# Fitting a nanobody to a MoaD/ThiS family protein

How do you grip a surface that mixes charged side chains with small nonpolar patches and exposed backbone? That is the problem at this site on a MoaD/ThiS family protein from a Dehalococcoidia bacterium. Covering a polar group strips away its water, so a binder has to offer something in return while also fitting the helices and loops around it.

Target sequence: MLNAACVDSEGLVEKNVKVKLPLLLRKFAGGQEVVEVAGYDITECLGNLTAQFPGLRRWLFTKQGEVATYVRLFINRRQASVDAELKDGDELLILIAVSGG

Starting nanobody (VHH): QVQLVESGGGSVQAGGSLRLSCAASGYTISKLTIGWFRQAPGKEREGVAALYIRYERKYYADSVKGRFTVSLDNAKNTVYLQMNSLKPEDTALYYCAAQIIPTSYYLEPEYYDYWGQGTQVTVSA

Numbering runs sequentially along each chain, with no antibody scheme. Every structure and verdict here is a computed view of the interface, and none is a lab measurement. Each step applies its swaps to the parent sequence, meaning the best design so far. Swapped residues always belong to the binder.

## Step 1: T33->V and R57->S

If I had to sum up the prediction for this pair in a word, it'd be better. Binder R57, in CDR2, lies against target L12 and Y40 and forms a salt bridge with E44, whereas serine only grazes target E10, G11 and L12. Position 33 in CDR1 has no lasting contact either way.

Elsewhere, binder R54 settles against target D83, and binder Y59 leaves target D8. These contacts don't readily explain the gain, and neither swap can be credited alone. Both carry forward.

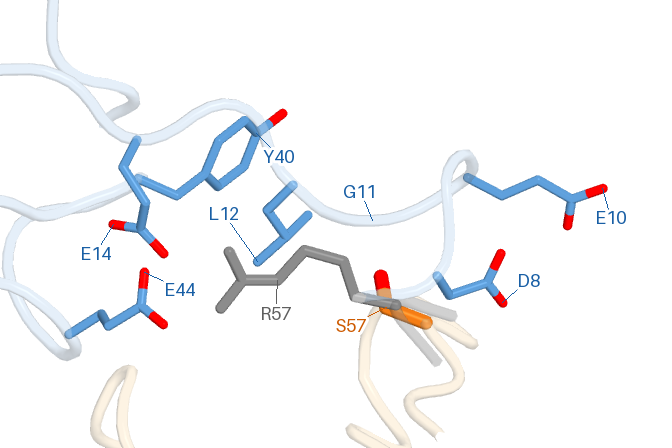
R57->S near target D8, E10, G11, L12, E14, Y40 and E44, with the old side chain gray, the new one orange and target residues blue. These views use one predicted model apiece and draw its polar contacts as dashes; some don't hold up in repeat predictions, and the text doesn't count them.

## Step 2: Y55->R and Y111->G

Going by the prediction, these swaps appear to compromise binding severely. In CDR2, R55 keeps the tyrosine's contact with target L12 and Y40, and replaces its packing and hydrogen bond at D41 with a salt bridge. In CDR3, G111 gives up the ring that rests on target A51. Binder R54 also loses its packing against target D83.

The new charge pair may not repay the lost aromatic surface, and glycine may make the loop floppier. The parent sequence stays.

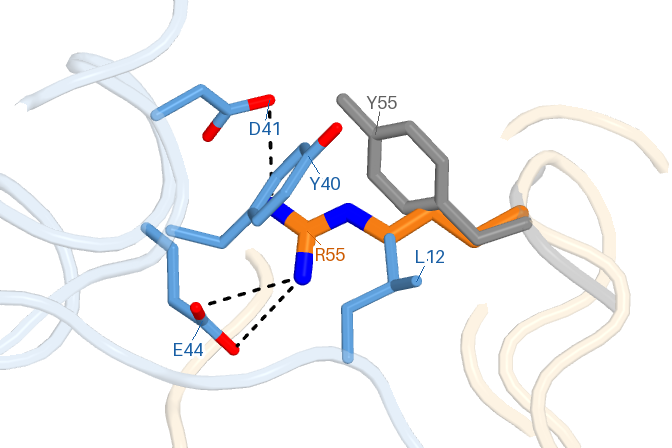
Y55->R beside target L12, Y40, D41 and E44.

## Step 3: L107->E and D113->V

Next to the parent sequence, this variant is predicted to bind about equally well. Both CDR3 positions let go: L107 no longer supplies a contact with target A5, nor D113 a salt bridge with target R57.

The pose shifts, bringing binder Y52 onto target E44 and binder S57 onto target Y40, while contacts with target Q64, E66 and D83 drop away. Gains and losses plausibly cancel, and neither swap is kept.

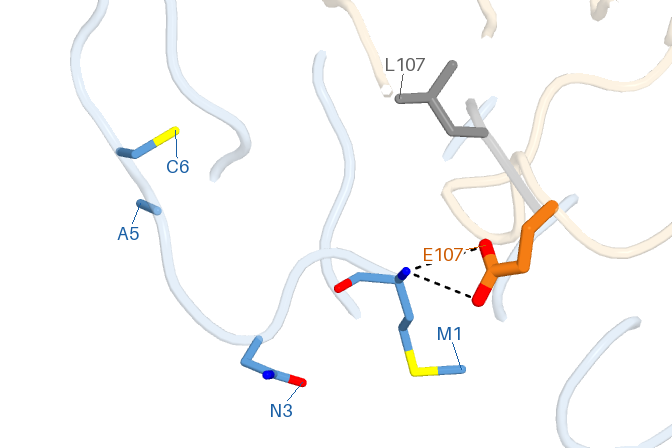
L107->E with target M1, N3, A5 and C6.

## Step 4: Y59->Q and I101->T

One would expect this variant to bind more weakly than the parent sequence. Binder Y59 rests on target G11, while glutamine finds no stable partner. In CDR3, I101 sits against target R57, F61 and G65. Threonine adds a hydrogen bond to that arginine but loses G65.

Binder Y27 also gains a hydrogen bond to target E66, so my inference is that the new polar contacts don't cover the lost packing. Both swaps are dropped.

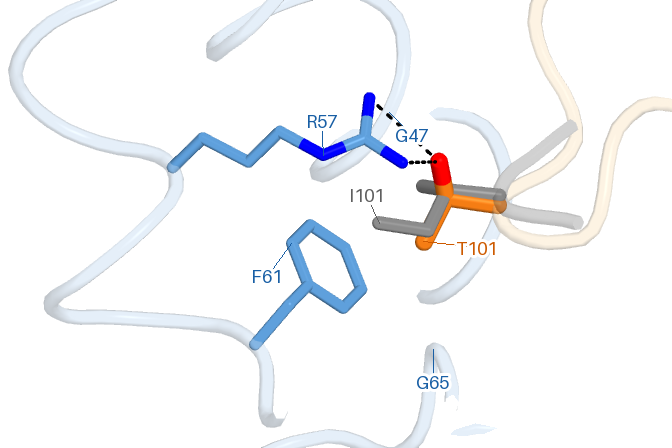
I101->T among target G47, R57, F61 and G65.

## Step 5: R54->Y and Y106->K

Against the parent sequence, this variant roughly ties on predicted affinity. Tyrosine at CDR2 position 54 loses the arginine's packing and salt bridge with target D83. At CDR3 position 106, lysine turns a hydrogen bond with target E44 into a salt bridge. One change may offset the other, and the parent sequence is unchanged.

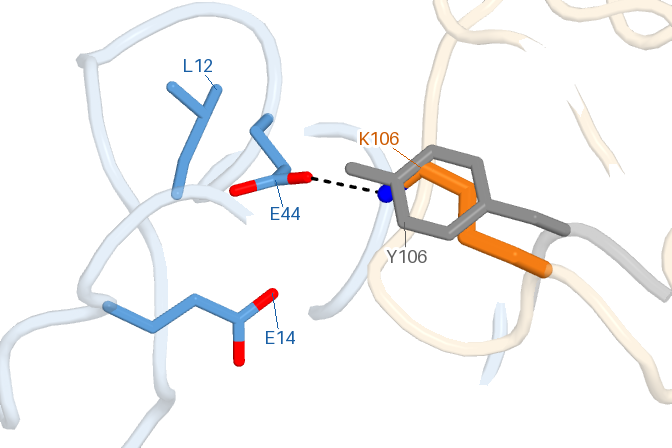
Y106->K near target L12, E14 and E44.

## Step 6: E110->Q

With E110->Q present, the binder's hold on the target is predicted to tighten. Neither residue at this CDR3 position makes a persistent target contact, so direct contacts don't explain it. Removing a negative charge may help against an acid-rich site, or the loop may sit differently. Q110 joins the parent sequence.

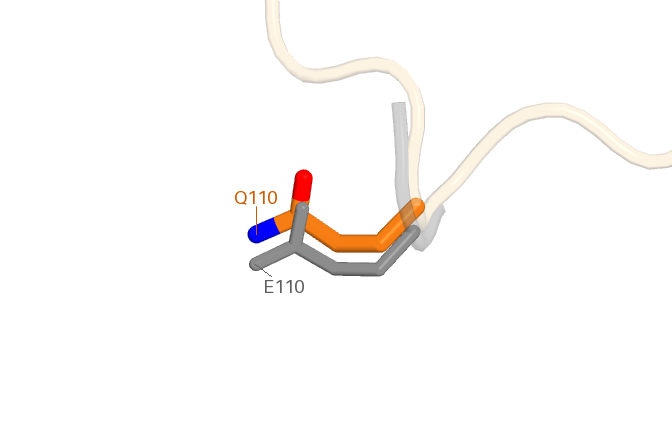
E110->Q, with no target residue close enough to draw.

## Step 7: I100->V and S104->E

Summed up briefly, the prediction for this pair is far worse. Binder S104, in CDR3, hydrogen bonds to target E14 and N48. Glutamate keeps the backbone bond to N48 but loses the side-chain bonds and puts a negative charge beside E14.

Binder I100 only skims the target, as does valine. Repulsion at 104 is therefore the likelier culprit, though it isn't tested alone. Neither swap survives.

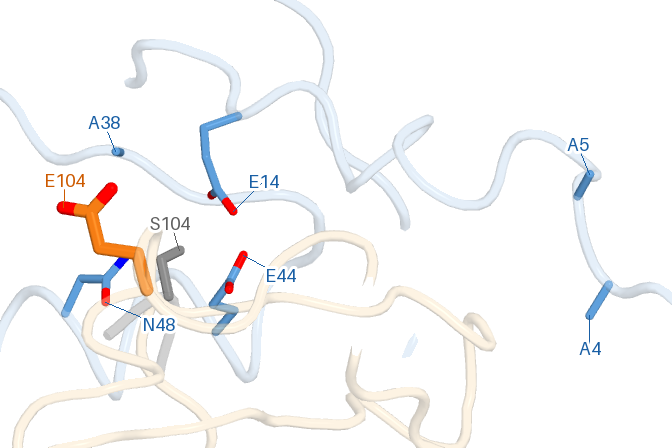
S104->E with nearby target residues, including E14, E44 and N48.

## Step 8: R54->P and I100->R

As modelled, these swaps appear to weaken binding greatly. P54 abandons the salt bridge to target D83, and proline may also distort CDR2. R100 reaches target Q64 and G65 and hydrogen bonds to the K63 backbone, but brings its charge close to target R57. Binder Y27 loses its bond to the target Q64 backbone.

Repulsion and backbone strain could both contribute. The parent sequence stands.

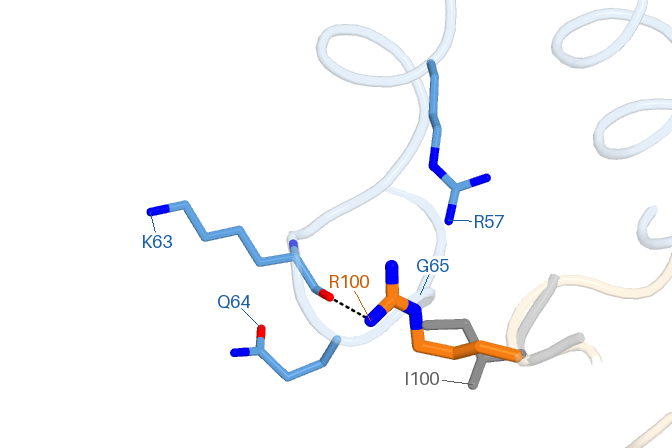
I100->R beside target R57, K63, Q64 and G65.

## Step 9: S57->N and T103->E

Next to the parent sequence, this variant is predicted to bind far worse. Beforehand, binder S57 touches target L12, and binder T103 lies on a target helix at G47. The variant has no reliable placement, so its contacts can't be read.

A helix glycine allows a close approach, which might suit a long charged side chain poorly, but that is conjecture. Both swaps are discarded.

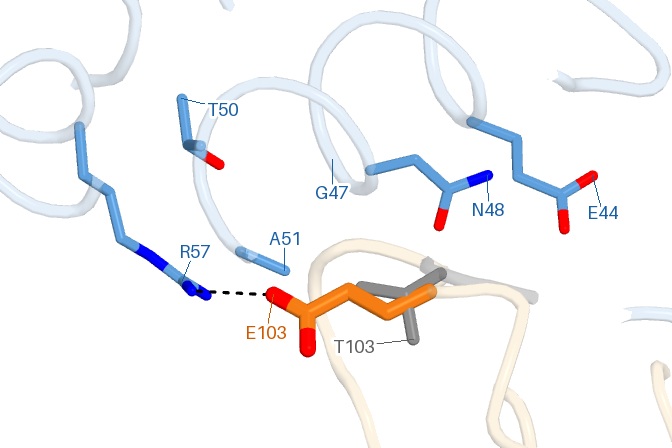
T103->E with target E44, G47, N48, T50, A51 and R57.

## Step 10: R54->P and S104->G

One would expect much weaker binding from this variant than from the parent sequence. It removes the arginine that pairs with target D83 and the hydroxyl that serves target E14 and N48. No trustworthy bound structure emerges. Losing those polar groups while changing backbone flexibility in both loops is a plausible cause, and neither swap is retained.

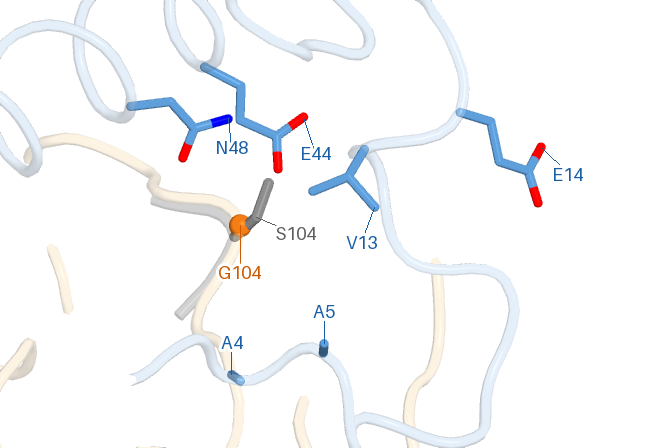
S104->G with target A4, A5, V13, E14, E44 and N48.

## Step 11: I101->L and P102->F

Against the parent sequence, this variant loses heavily on predicted affinity. Binder I101 normally fits against target R57, F61 and G65, with binder P102 on target T43. After the swaps, the docking is too uncertain to interpret.

Leucine branches differently, and phenylalanine adds bulk while removing proline's constraint, so shape may matter here beyond hydrophobicity. The parent sequence stays.

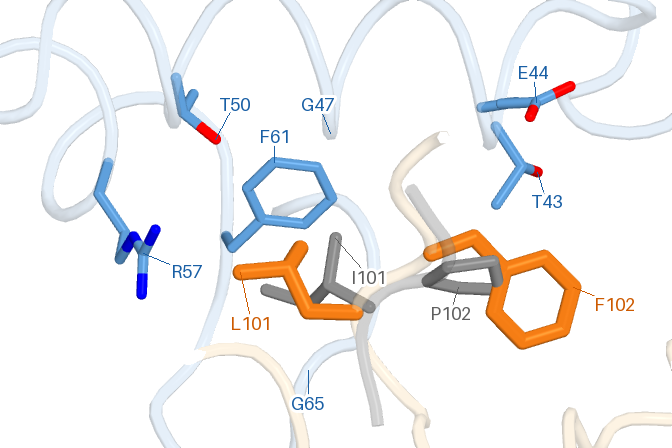
I101->L and P102->F with target residues including T43, R57, F61 and G65.

## Step 12: Y52->R and Y106->R

Provided both swaps are present, the binder's hold is expected to tighten. In CDR2, Y52 leans on target L12, whereas R52 forms salt bridges with target D41 and E44. In CDR3, Y106 hydrogen bonds to target E14 and E44, and R106 makes salt bridges with those same acids.

Arginine's broad guanidinium group can span neighboring carboxylates, which probably suits this cluster. The credit belongs to the pair, and both carry forward.

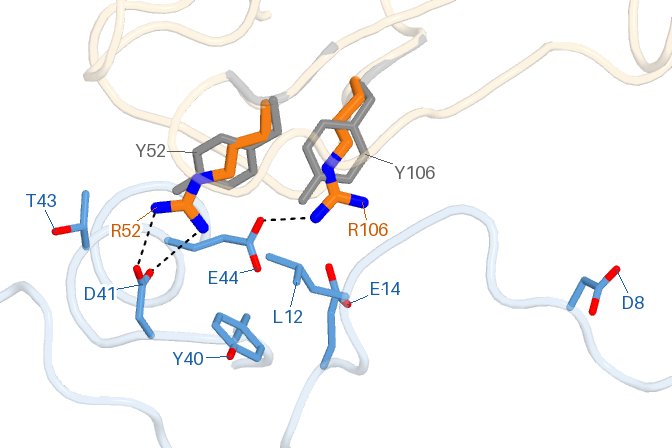
Y52->R and Y106->R with target residues including L12, E14, D41 and E44.

## Step 13: I101->W and S104->D

In a word, the computed verdict on this pair is worse. W101 spreads across target T43, L46, F61, G65, E66 and V67 but leaves target R57. D104 still bonds to target N48, yet trades serine's bond to E14 for a like charge near E14 and E44.

The pose shifts, moving binder Y27 from target Q64 to G65 and breaking binder K31's salt bridge with target E66. Bulk, repulsion or both may be responsible. Neither swap is kept.

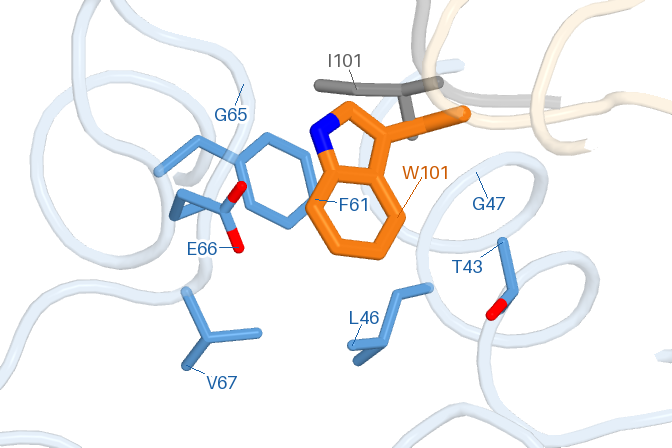
I101->W among target T43, L46, G47, F61, G65, E66 and V67.

## Step 14: I100->R and I101->Y

By the prediction, these swaps appear to damage binding badly. R100 extends from target G65 to Q64 and the K63 backbone. Y101 keeps isoleucine's partners and adds a hydrogen bond to the target T62 backbone.

Further along CDR3, however, binder Y105 leaves target A51 and binder R106 loses its bridge to target E14. The larger residues may gain local contacts at the expense of the rest of the loop. Both are dropped.

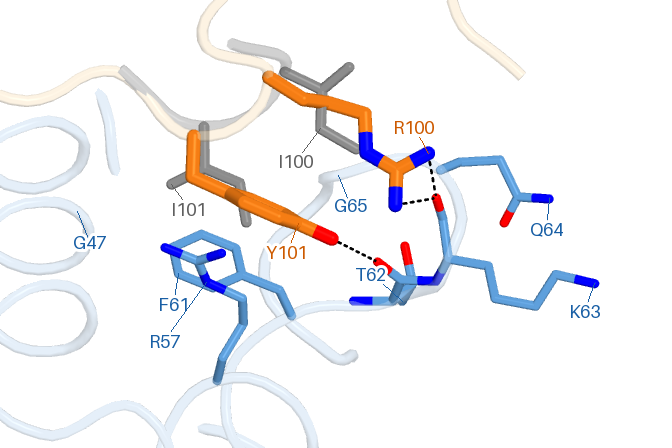
I100->R and I101->Y with target G47, R57, F61, T62, K63, Q64 and G65.

## Step 15: Y27->W and T103->R

Next to the parent sequence, this variant is modelled as binding worse. In CDR1, W27 covers target Q64 and G65 but lacks tyrosine's bond to the Q64 backbone. R103 still lies on target G47, now with a positive charge near target R57.

Binder R52 loses its bridge to target E44, and binder I100 and Y105 come away from target G65 and A51, suggesting a wider disturbance. The parent sequence stands.

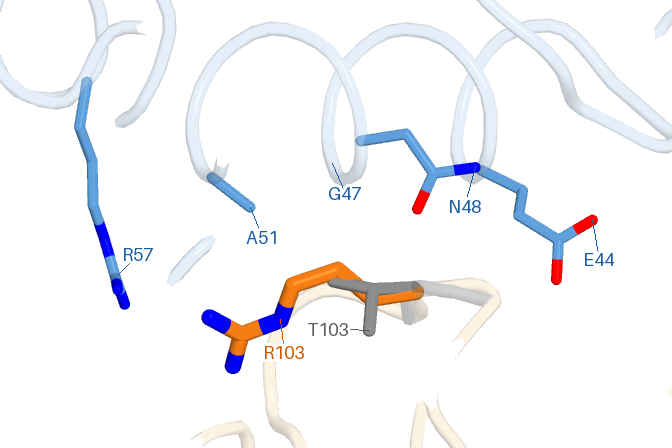
T103->R near target E44, G47, N48, A51 and R57.

## Step 16: T103->Q and S104->L

One would expect this variant to hold the target more weakly than the parent sequence does. Q103 preserves the contact with target G47. L104 keeps the backbone bond to target N48 but lays hydrocarbon against E14 and N48, where serine offers hydrogen bonds. Covering polar groups without satisfying them is a likely cost. Neither swap carries forward.

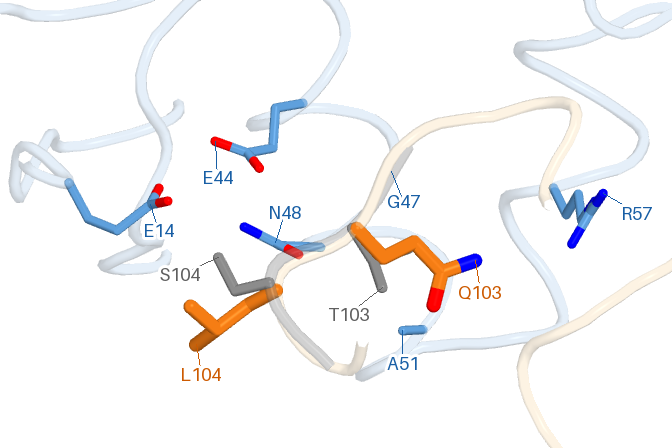
T103->Q and S104->L with target E14, E44, G47, N48, A51 and R57.

## Step 17: Y27->T

Against the parent sequence, Y27->T about ties on predicted affinity. Tyrosine rests on target Q64 and bonds to its backbone, while threonine makes no lasting contact. That interaction seems to contribute little overall. The swap is not adopted.

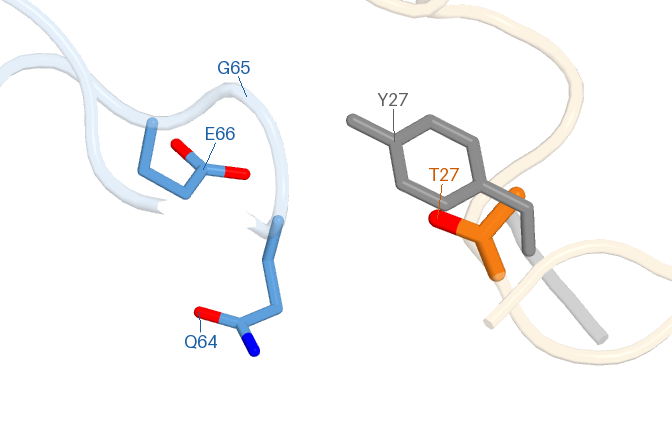
Y27->T with target Q64, G65 and E66.

## What this target wants from a binder

The best design comes from step 12 and carries T33->V, Y52->R, R57->S, Y106->R and E110->Q. It is predicted to bind far better than the starting nanobody, and its interface is modelled with confidence.

Final sequence: QVQLVESGGGSVQAGGSLRLSCAASGYTISKLVIGWFRQAPGKEREGVAALRIRYESKYYADSVKGRFTVSLDNAKNTVYLQMNSLKPEDTALYYCAAQIIPTSYRLEPQYYDYWGQGTQVTVSA

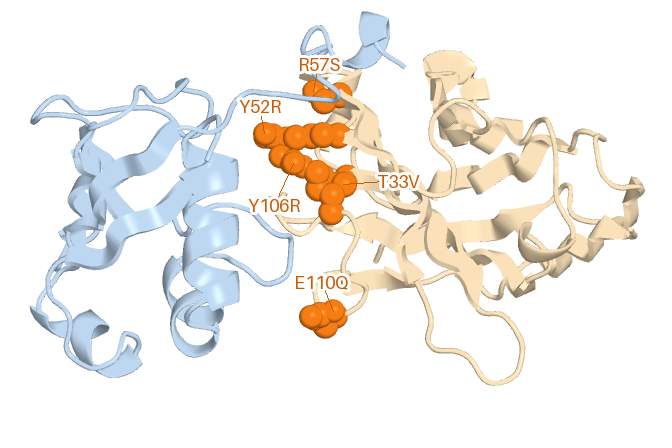
The whole final complex, with the target pale blue, the binder pale orange and side chains that differ from the start as orange spheres.

The predictions favor positive charge aimed at the target's acids: arginines at binder 52 and 106 for target E14, D41 and E44, with binder R54 kept opposite target D83. Placement matters, since the variant with arginine at 55 fares badly and the one that removes it from binder 57 improves. At 110, neutral glutamine is preferred to glutamate.

They also favor a compact CDR3 core: I100 and I101 by target G65, with I101 reaching F61, then binder P102 on target T43 and binder T103 on target G47. Position 104 does best as serine, a small neutral hydrogen bonder for target E14 and N48. Tyrosines at binder 55, 59, 105 and 111 provide the surrounding packing, while the one at 27 looks dispensable.

The changes that accompany poorer predictions are acids, leucine or glycine at 104, longer side chains at 103, arginine at 100 near target R57, proline at 54, and reshaping of 101 and 102. All of these come from paired swaps, so treat them as patterns to avoid, with each position's share of the blame unresolved.